Designing an antibody against ribonuclease VapC

The target is ribonuclease VapC from an unclassified Microbacterium.

Target sequence: MILVDSSMWIDYFRAAPSPRRSRMEALIIGGGEVVLTEPVVMELLSGVRGSKELALVESVAERVPVVAIDPSQDFRAAAELARASRSNGHPIRSMVDCLIAAVAIRNGIPLLHDDRDYGYLAEVSPLRFA

Starting antibody Fv, numbered sequentially along each chain: VH: EVQLQQSGPELVKPGASVKMSCKASGYTDTLGWIHWVKQKPGQGLEWIGYIDPDDGDTKYNEKFKGKATLTSDKSSSTAYMELSSLTSEDSAVYYCARGPVPRYWGQGTLVTVSA VL: DIVMTQSPATLSVTPGDRVSLSCRASQSISNKLHWYRQKSHESPRLLIKYASVPLSGIPSRFSGSGSGSDFTLSINSVEPEDVGVYYCQNNYNDIYTFGSGTKLEIK

None of these antibodies has been made or assayed, so every structure and outcome is a prediction.

1. What does heavy-chain R98Y do? In CDR-H3, R98 hydrogen-bonds to the backbone of target N88. Result: The swap is predicted to be beneficial and becomes the running best. Y98 only grazes target N88 and G89, while light-chain K49 gains a hydrogen bond to the target's E123 backbone. The benefit may therefore be indirect.

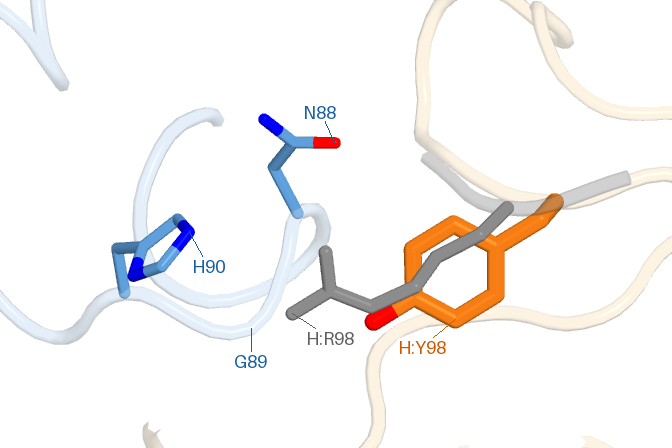
Heavy-chain R98Y beside target N88, G89 and H90, with the old side chain gray, the new one orange and the target blue. Throughout, dashed lines are the polar contacts of just the one model drawn; a bond that most other predictions lack is treated as absent in the text.

2. How does heavy-chain D29Y+W33Y+P100Y fare? In CDR-H1, D29 hydrogen-bonds to target H90, and W33 lies against target S87, bonding backbone to backbone. P100, in CDR-H3, rests on target S87 and N88. Result: The variant scores far below the running best and is dropped. It cannot be placed reliably on the target, perhaps because several anchors change together.

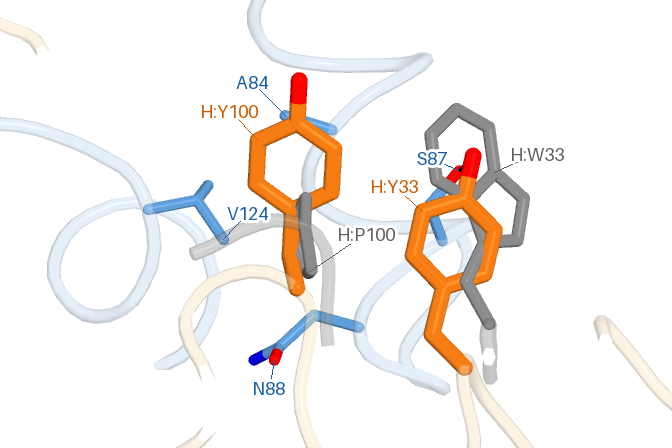
Heavy-chain P100Y and W33Y with target A84, S87, N88 and V124.

3. What about heavy-chain T30A+G99K+P100H? T30, in CDR-H1, bonds to the target's G89 backbone. G99 hardly reaches target S87 and N88, which P100 rests on. Result: These swaps are expected to enhance affinity and are carried forward. A30 keeps the backbone-to-backbone bond. K99 hydrogen-bonds to target H90 and the N88 backbone and forms a salt bridge with E123. H100 contacts target A84 and V124 and hydrogen-bonds to S87 and N88. The richer CDR-H3 contacts probably help, though no swap is tested alone.

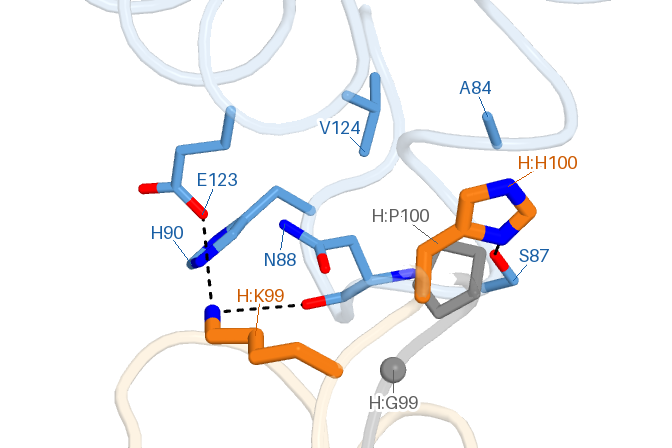
Heavy-chain P100H and G99K with target A84, S87, N88, H90, E123 and V124.

4. What follows from heavy-chain T28Y+Y98P with light-chain N31T? All sit at the margins: T28 near target G89 and H90, Y98 near N88 and G89, and N31, in CDR-L1, near P126. Result: The set is predicted to be deleterious and is discarded. Y28 and P98 find no lasting contact, and T31 stays peripheral. Heavy-chain D29 loses its bond to target H90, A30 its bond to G89, and K99 its salt bridge, suggesting that the loops shift.

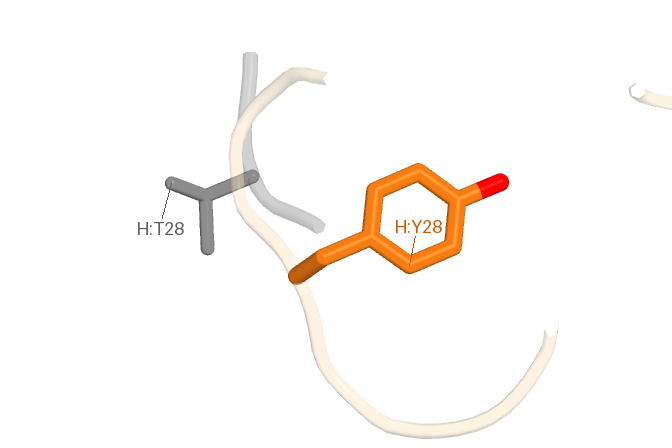
Heavy-chain T28Y, with the old binder laid onto the new pose and no target residue close enough to draw.

5. Does heavy-chain A30K+H100V change anything? A30 is bonded to the target's G89 backbone, and H100 contacts target A84, S87, N88 and V124. Result: The pair is predicted to be neutral, so the running best stands. K30 additionally reaches target P91. V100 gives up the S87 hydrogen bond but keeps its backbone bond to N88 and still touches V124. Both swaps may be harmless, or their effects may cancel.

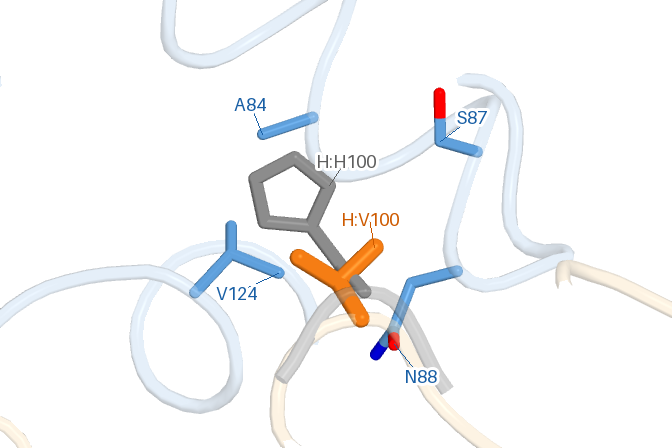
Heavy-chain H100V with target A84, S87, N88 and V124.

6. How does heavy-chain A30R with light-chain N31E compare? A30 contacts only target G89, and N31 just brushes target P126. Result: This design scores above the running best and replaces it. R30 retains the G89 bond, lies along target P91 and hydrogen-bonds to the R86 backbone. Arginine's reach plausibly helps. E31 remains marginal, but a contribution from its charge cannot be excluded.

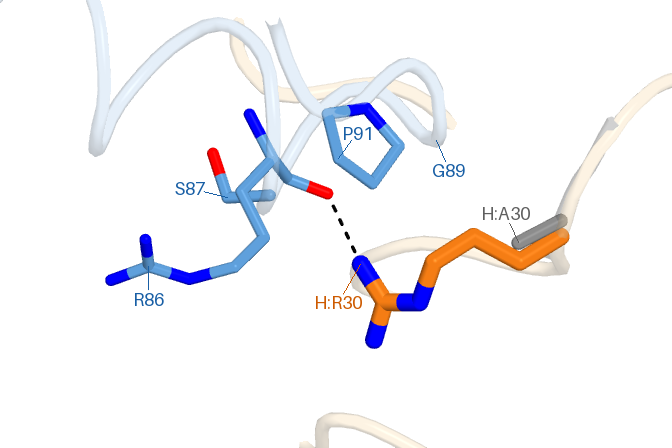
Heavy-chain A30R with target R86, S87, G89 and P91.

7. What happens with heavy-chain T28V+D29K and light-chain K49N? T28 skirts target G89 and H90, and D29 hydrogen-bonds to H90. K49, a framework residue, bonds to the backbone of target A122 and E123. Result: The combination is expected to reduce affinity and is not kept. V28 stays marginal, while K29 loses the H90 bond and approaches target R116, probably meeting repulsion. N49 holds only E123, and heavy-chain R30 loses its G89 backbone bond.

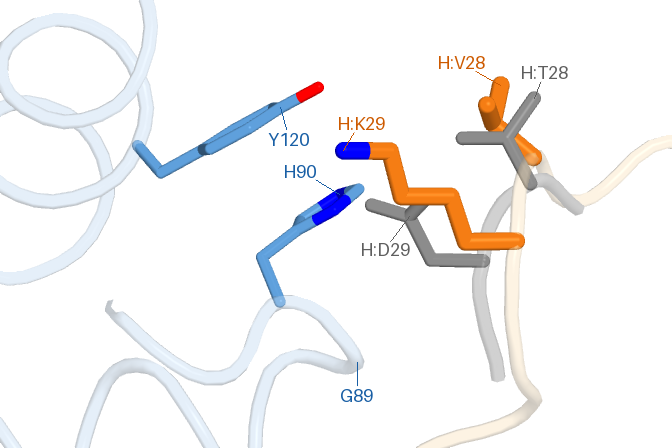
Heavy-chain D29K and T28V with target G89, H90 and Y120.

8. Where does heavy-chain G32P+K99R with light-chain Y50D lead? G32, in CDR-H1, lightly touches target S87 to G89, and K99 links target N88, H90 and E123. Y50, in CDR-L2, covers target V124 to P126 and bonds to the V124 backbone. Result: The swaps are predicted to be strongly deleterious and are dropped. P32 meets target N88 and G89, but R99 lacks the salt bridge and D50 touches only S125. Heavy-chain R30 also presses near the positive target R86. Lost aromatic coverage and poorer charge pairing could both matter.

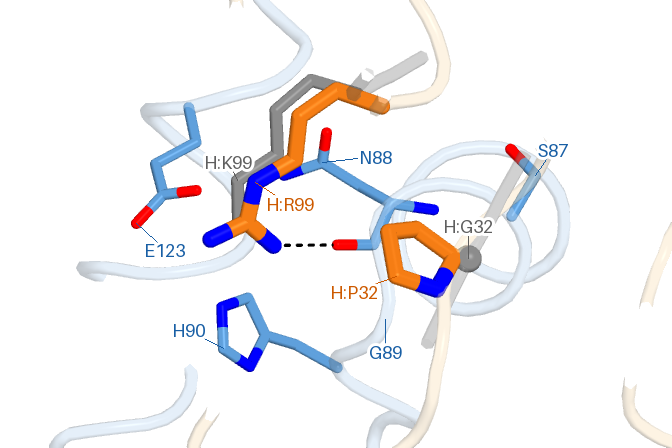
Heavy-chain K99R and G32P with target S87, N88, G89, H90 and E123.

9. What is the effect of heavy-chain G32D+K99G? G32 sits beside target S87 to G89, and K99 bonds to target N88, H90 and E123. Result: A large drop in affinity is expected, and the running best stays. No dependable binding arrangement emerges. Glycine cannot supply lysine's side-chain bonds, and aspartate may crowd the site. Earlier designs bound in the model with G99, so its return is unlikely to be the whole explanation.

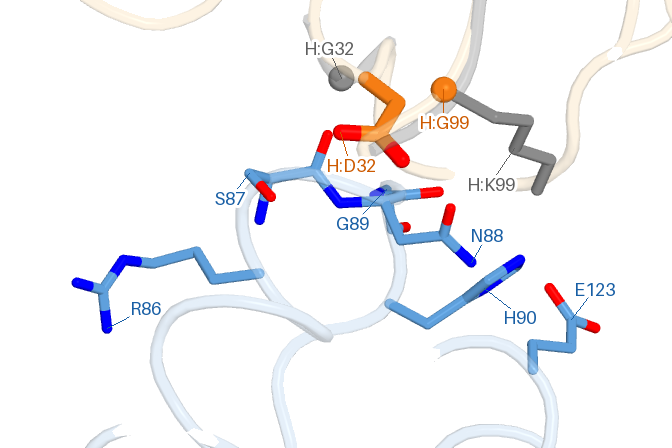
Heavy-chain K99G and G32D, laid onto the earlier design's pose, with target R86 to H90 and E123.

10. How about heavy-chain R30L+W33H with light-chain V53I? R30 contacts target R86, G89 and P91, W33 lies against S87, and V53, in CDR-L2, rests on P126. Result: This variant scores below the running best and is set aside. H33 and I53 preserve the old contacts, and heavy-chain D52 gains a salt bridge with target R86. L30 cannot make arginine's bond to the R86 backbone, which may account for part of the decline.

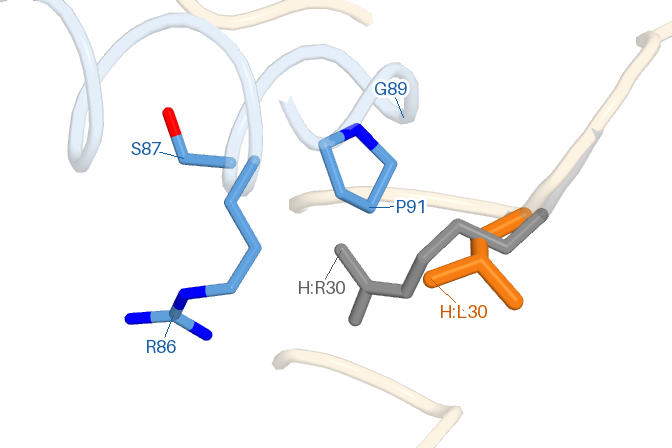
Heavy-chain R30L with target R86, S87, G89 and P91.

11. What comes of heavy-chain R30D with light-chain Y50M? R30 hydrogen-bonds to the target's R86 backbone, and Y50 to its V124 backbone. Result: Affinity is expected to fall, so neither swap is kept. D30 still meets target G89 and P91, and M50 still covers V124 to P126, but those hydrogen bonds disappear. Surface contact alone seems insufficient to replace them.

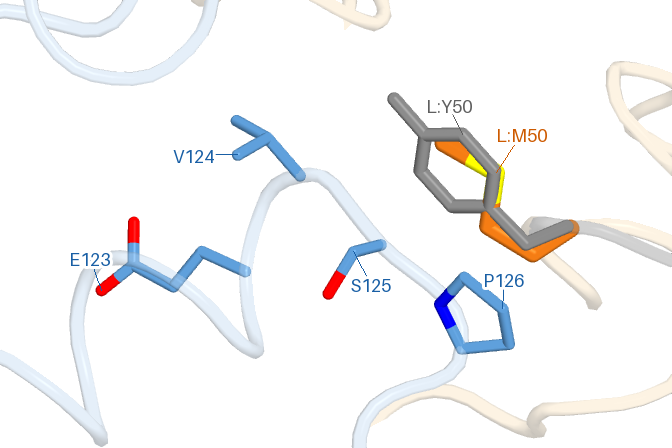
Light-chain Y50M with target E123 to P126.

12. What does heavy-chain T28I with light-chain Y50L bring? T28 borders target G89 and H90, while Y50 spans V124 to P126. Result: The design scores far below the running best and is discarded. L50 loses target P126 and the V124 hydrogen bond. I28 makes no stable contact, heavy-chain D29 leaves target H90, and R30 loses its G89 backbone bond. That backbone bond vanishes in every variant replacing T28, so threonine may help position CDR-H1.

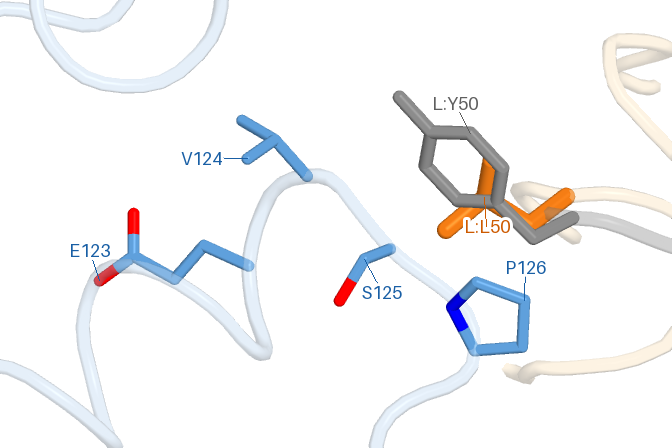
Light-chain Y50L with target E123 to P126.

13. How does heavy-chain D29T+K99R with light-chain Y50W perform? D29 bonds to target H90, K99 to N88, H90 and E123, and Y50 to the V124 backbone. Result: The set is predicted to be strongly deleterious and is not adopted. R99 keeps the salt bridge here, but neither it nor T29 bonds to target H90. W50 covers the same patch as tyrosine, bonding to the target's S125 backbone instead. Releasing H90 is a plausible cause.

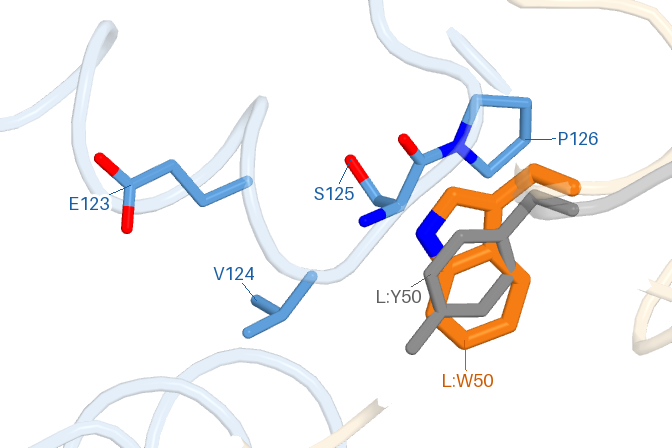
Light-chain Y50W with target E123 to P126.

14. What does heavy-chain H100T with light-chain K49Y do? H100 contacts target A84, S87, N88 and V124, and K49 bonds to the backbone of target A122 and E123. Result: The pair is expected to reduce affinity and is left out. T100 hydrogen-bonds to target A84, S87 and N88 but loses V124. Y49 keeps the A122 bond and merely leans on E123. The new polar contacts apparently do not offset these losses.

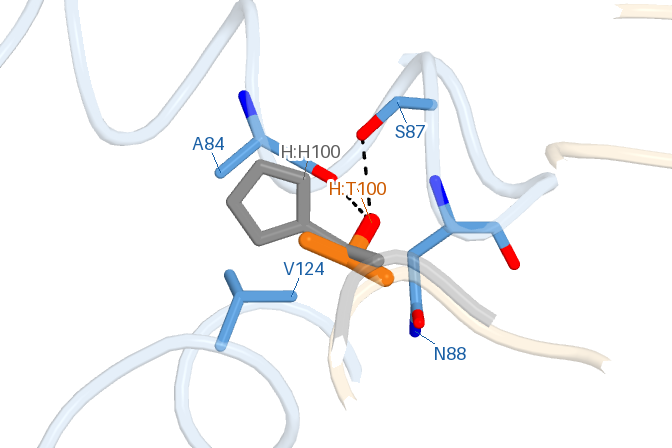
Heavy-chain H100T with target A84, S87, N88 and V124.

The best design comes from round 6. It carries heavy-chain T30R+R98Y+G99K+P100H and light-chain N31E, scores far above the start and has a confidently predicted interface.

Final sequence: VH: EVQLQQSGPELVKPGASVKMSCKASGYTDRLGWIHWVKQKPGQGLEWIGYIDPDDGDTKYNEKFKGKATLTSDKSSSTAYMELSSLTSEDSAVYYCAYKHVPRYWGQGTLVTVSA VL: DIVMTQSPATLSVTPGDRVSLSCRASQSISEKLHWYRQKSHESPRLLIKYASVPLSGIPSRFSGSGSGSDFTLSINSVEPEDVGVYYCQNNYNDIYTFGSGTKLEIK

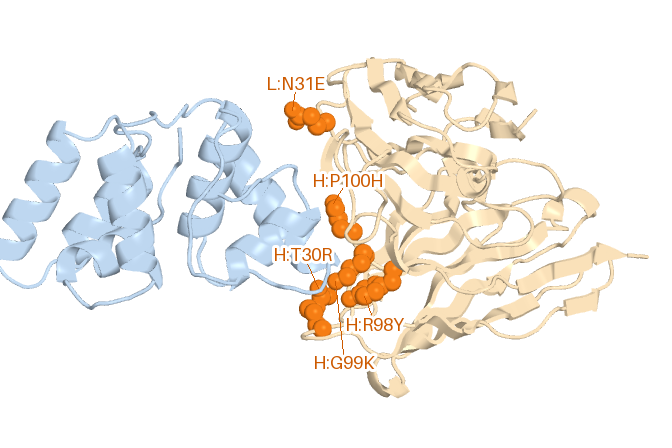
The final complex, with the target pale blue, the binder pale orange and side chains that differ from the start as orange spheres.

What does this target want? The predictions favor a binder that grips its R86 to P91 and A122 to P126 stretches, largely through hydrogen bonds to their backbone.

On the heavy chain, they favor aspartate at 29 for target H90, a long hydrogen-bond donor such as arginine at 30, and W33 against target S87. Lysine at 99 links target N88, H90 and E123, and tyrosine is preferred to arginine at 98. Position 100 suits a side chain that reaches target V124, with histidine retained and valine apparently tolerated.

On the light chain, they favor lysine at 49 for the backbone of target A122 and E123, and tyrosine at 50 for both coverage and hydrogen bonding. V53 rests on target P126, and the untested K32 forms a salt bridge with target E80.

The predictions discourage positive charge at heavy-chain 29, arginine at heavy-chain 99, and replacing heavy-chain T28, heavy-chain G32 or light-chain Y50. These warnings all come from combined swaps, so the role of each position remains an inference.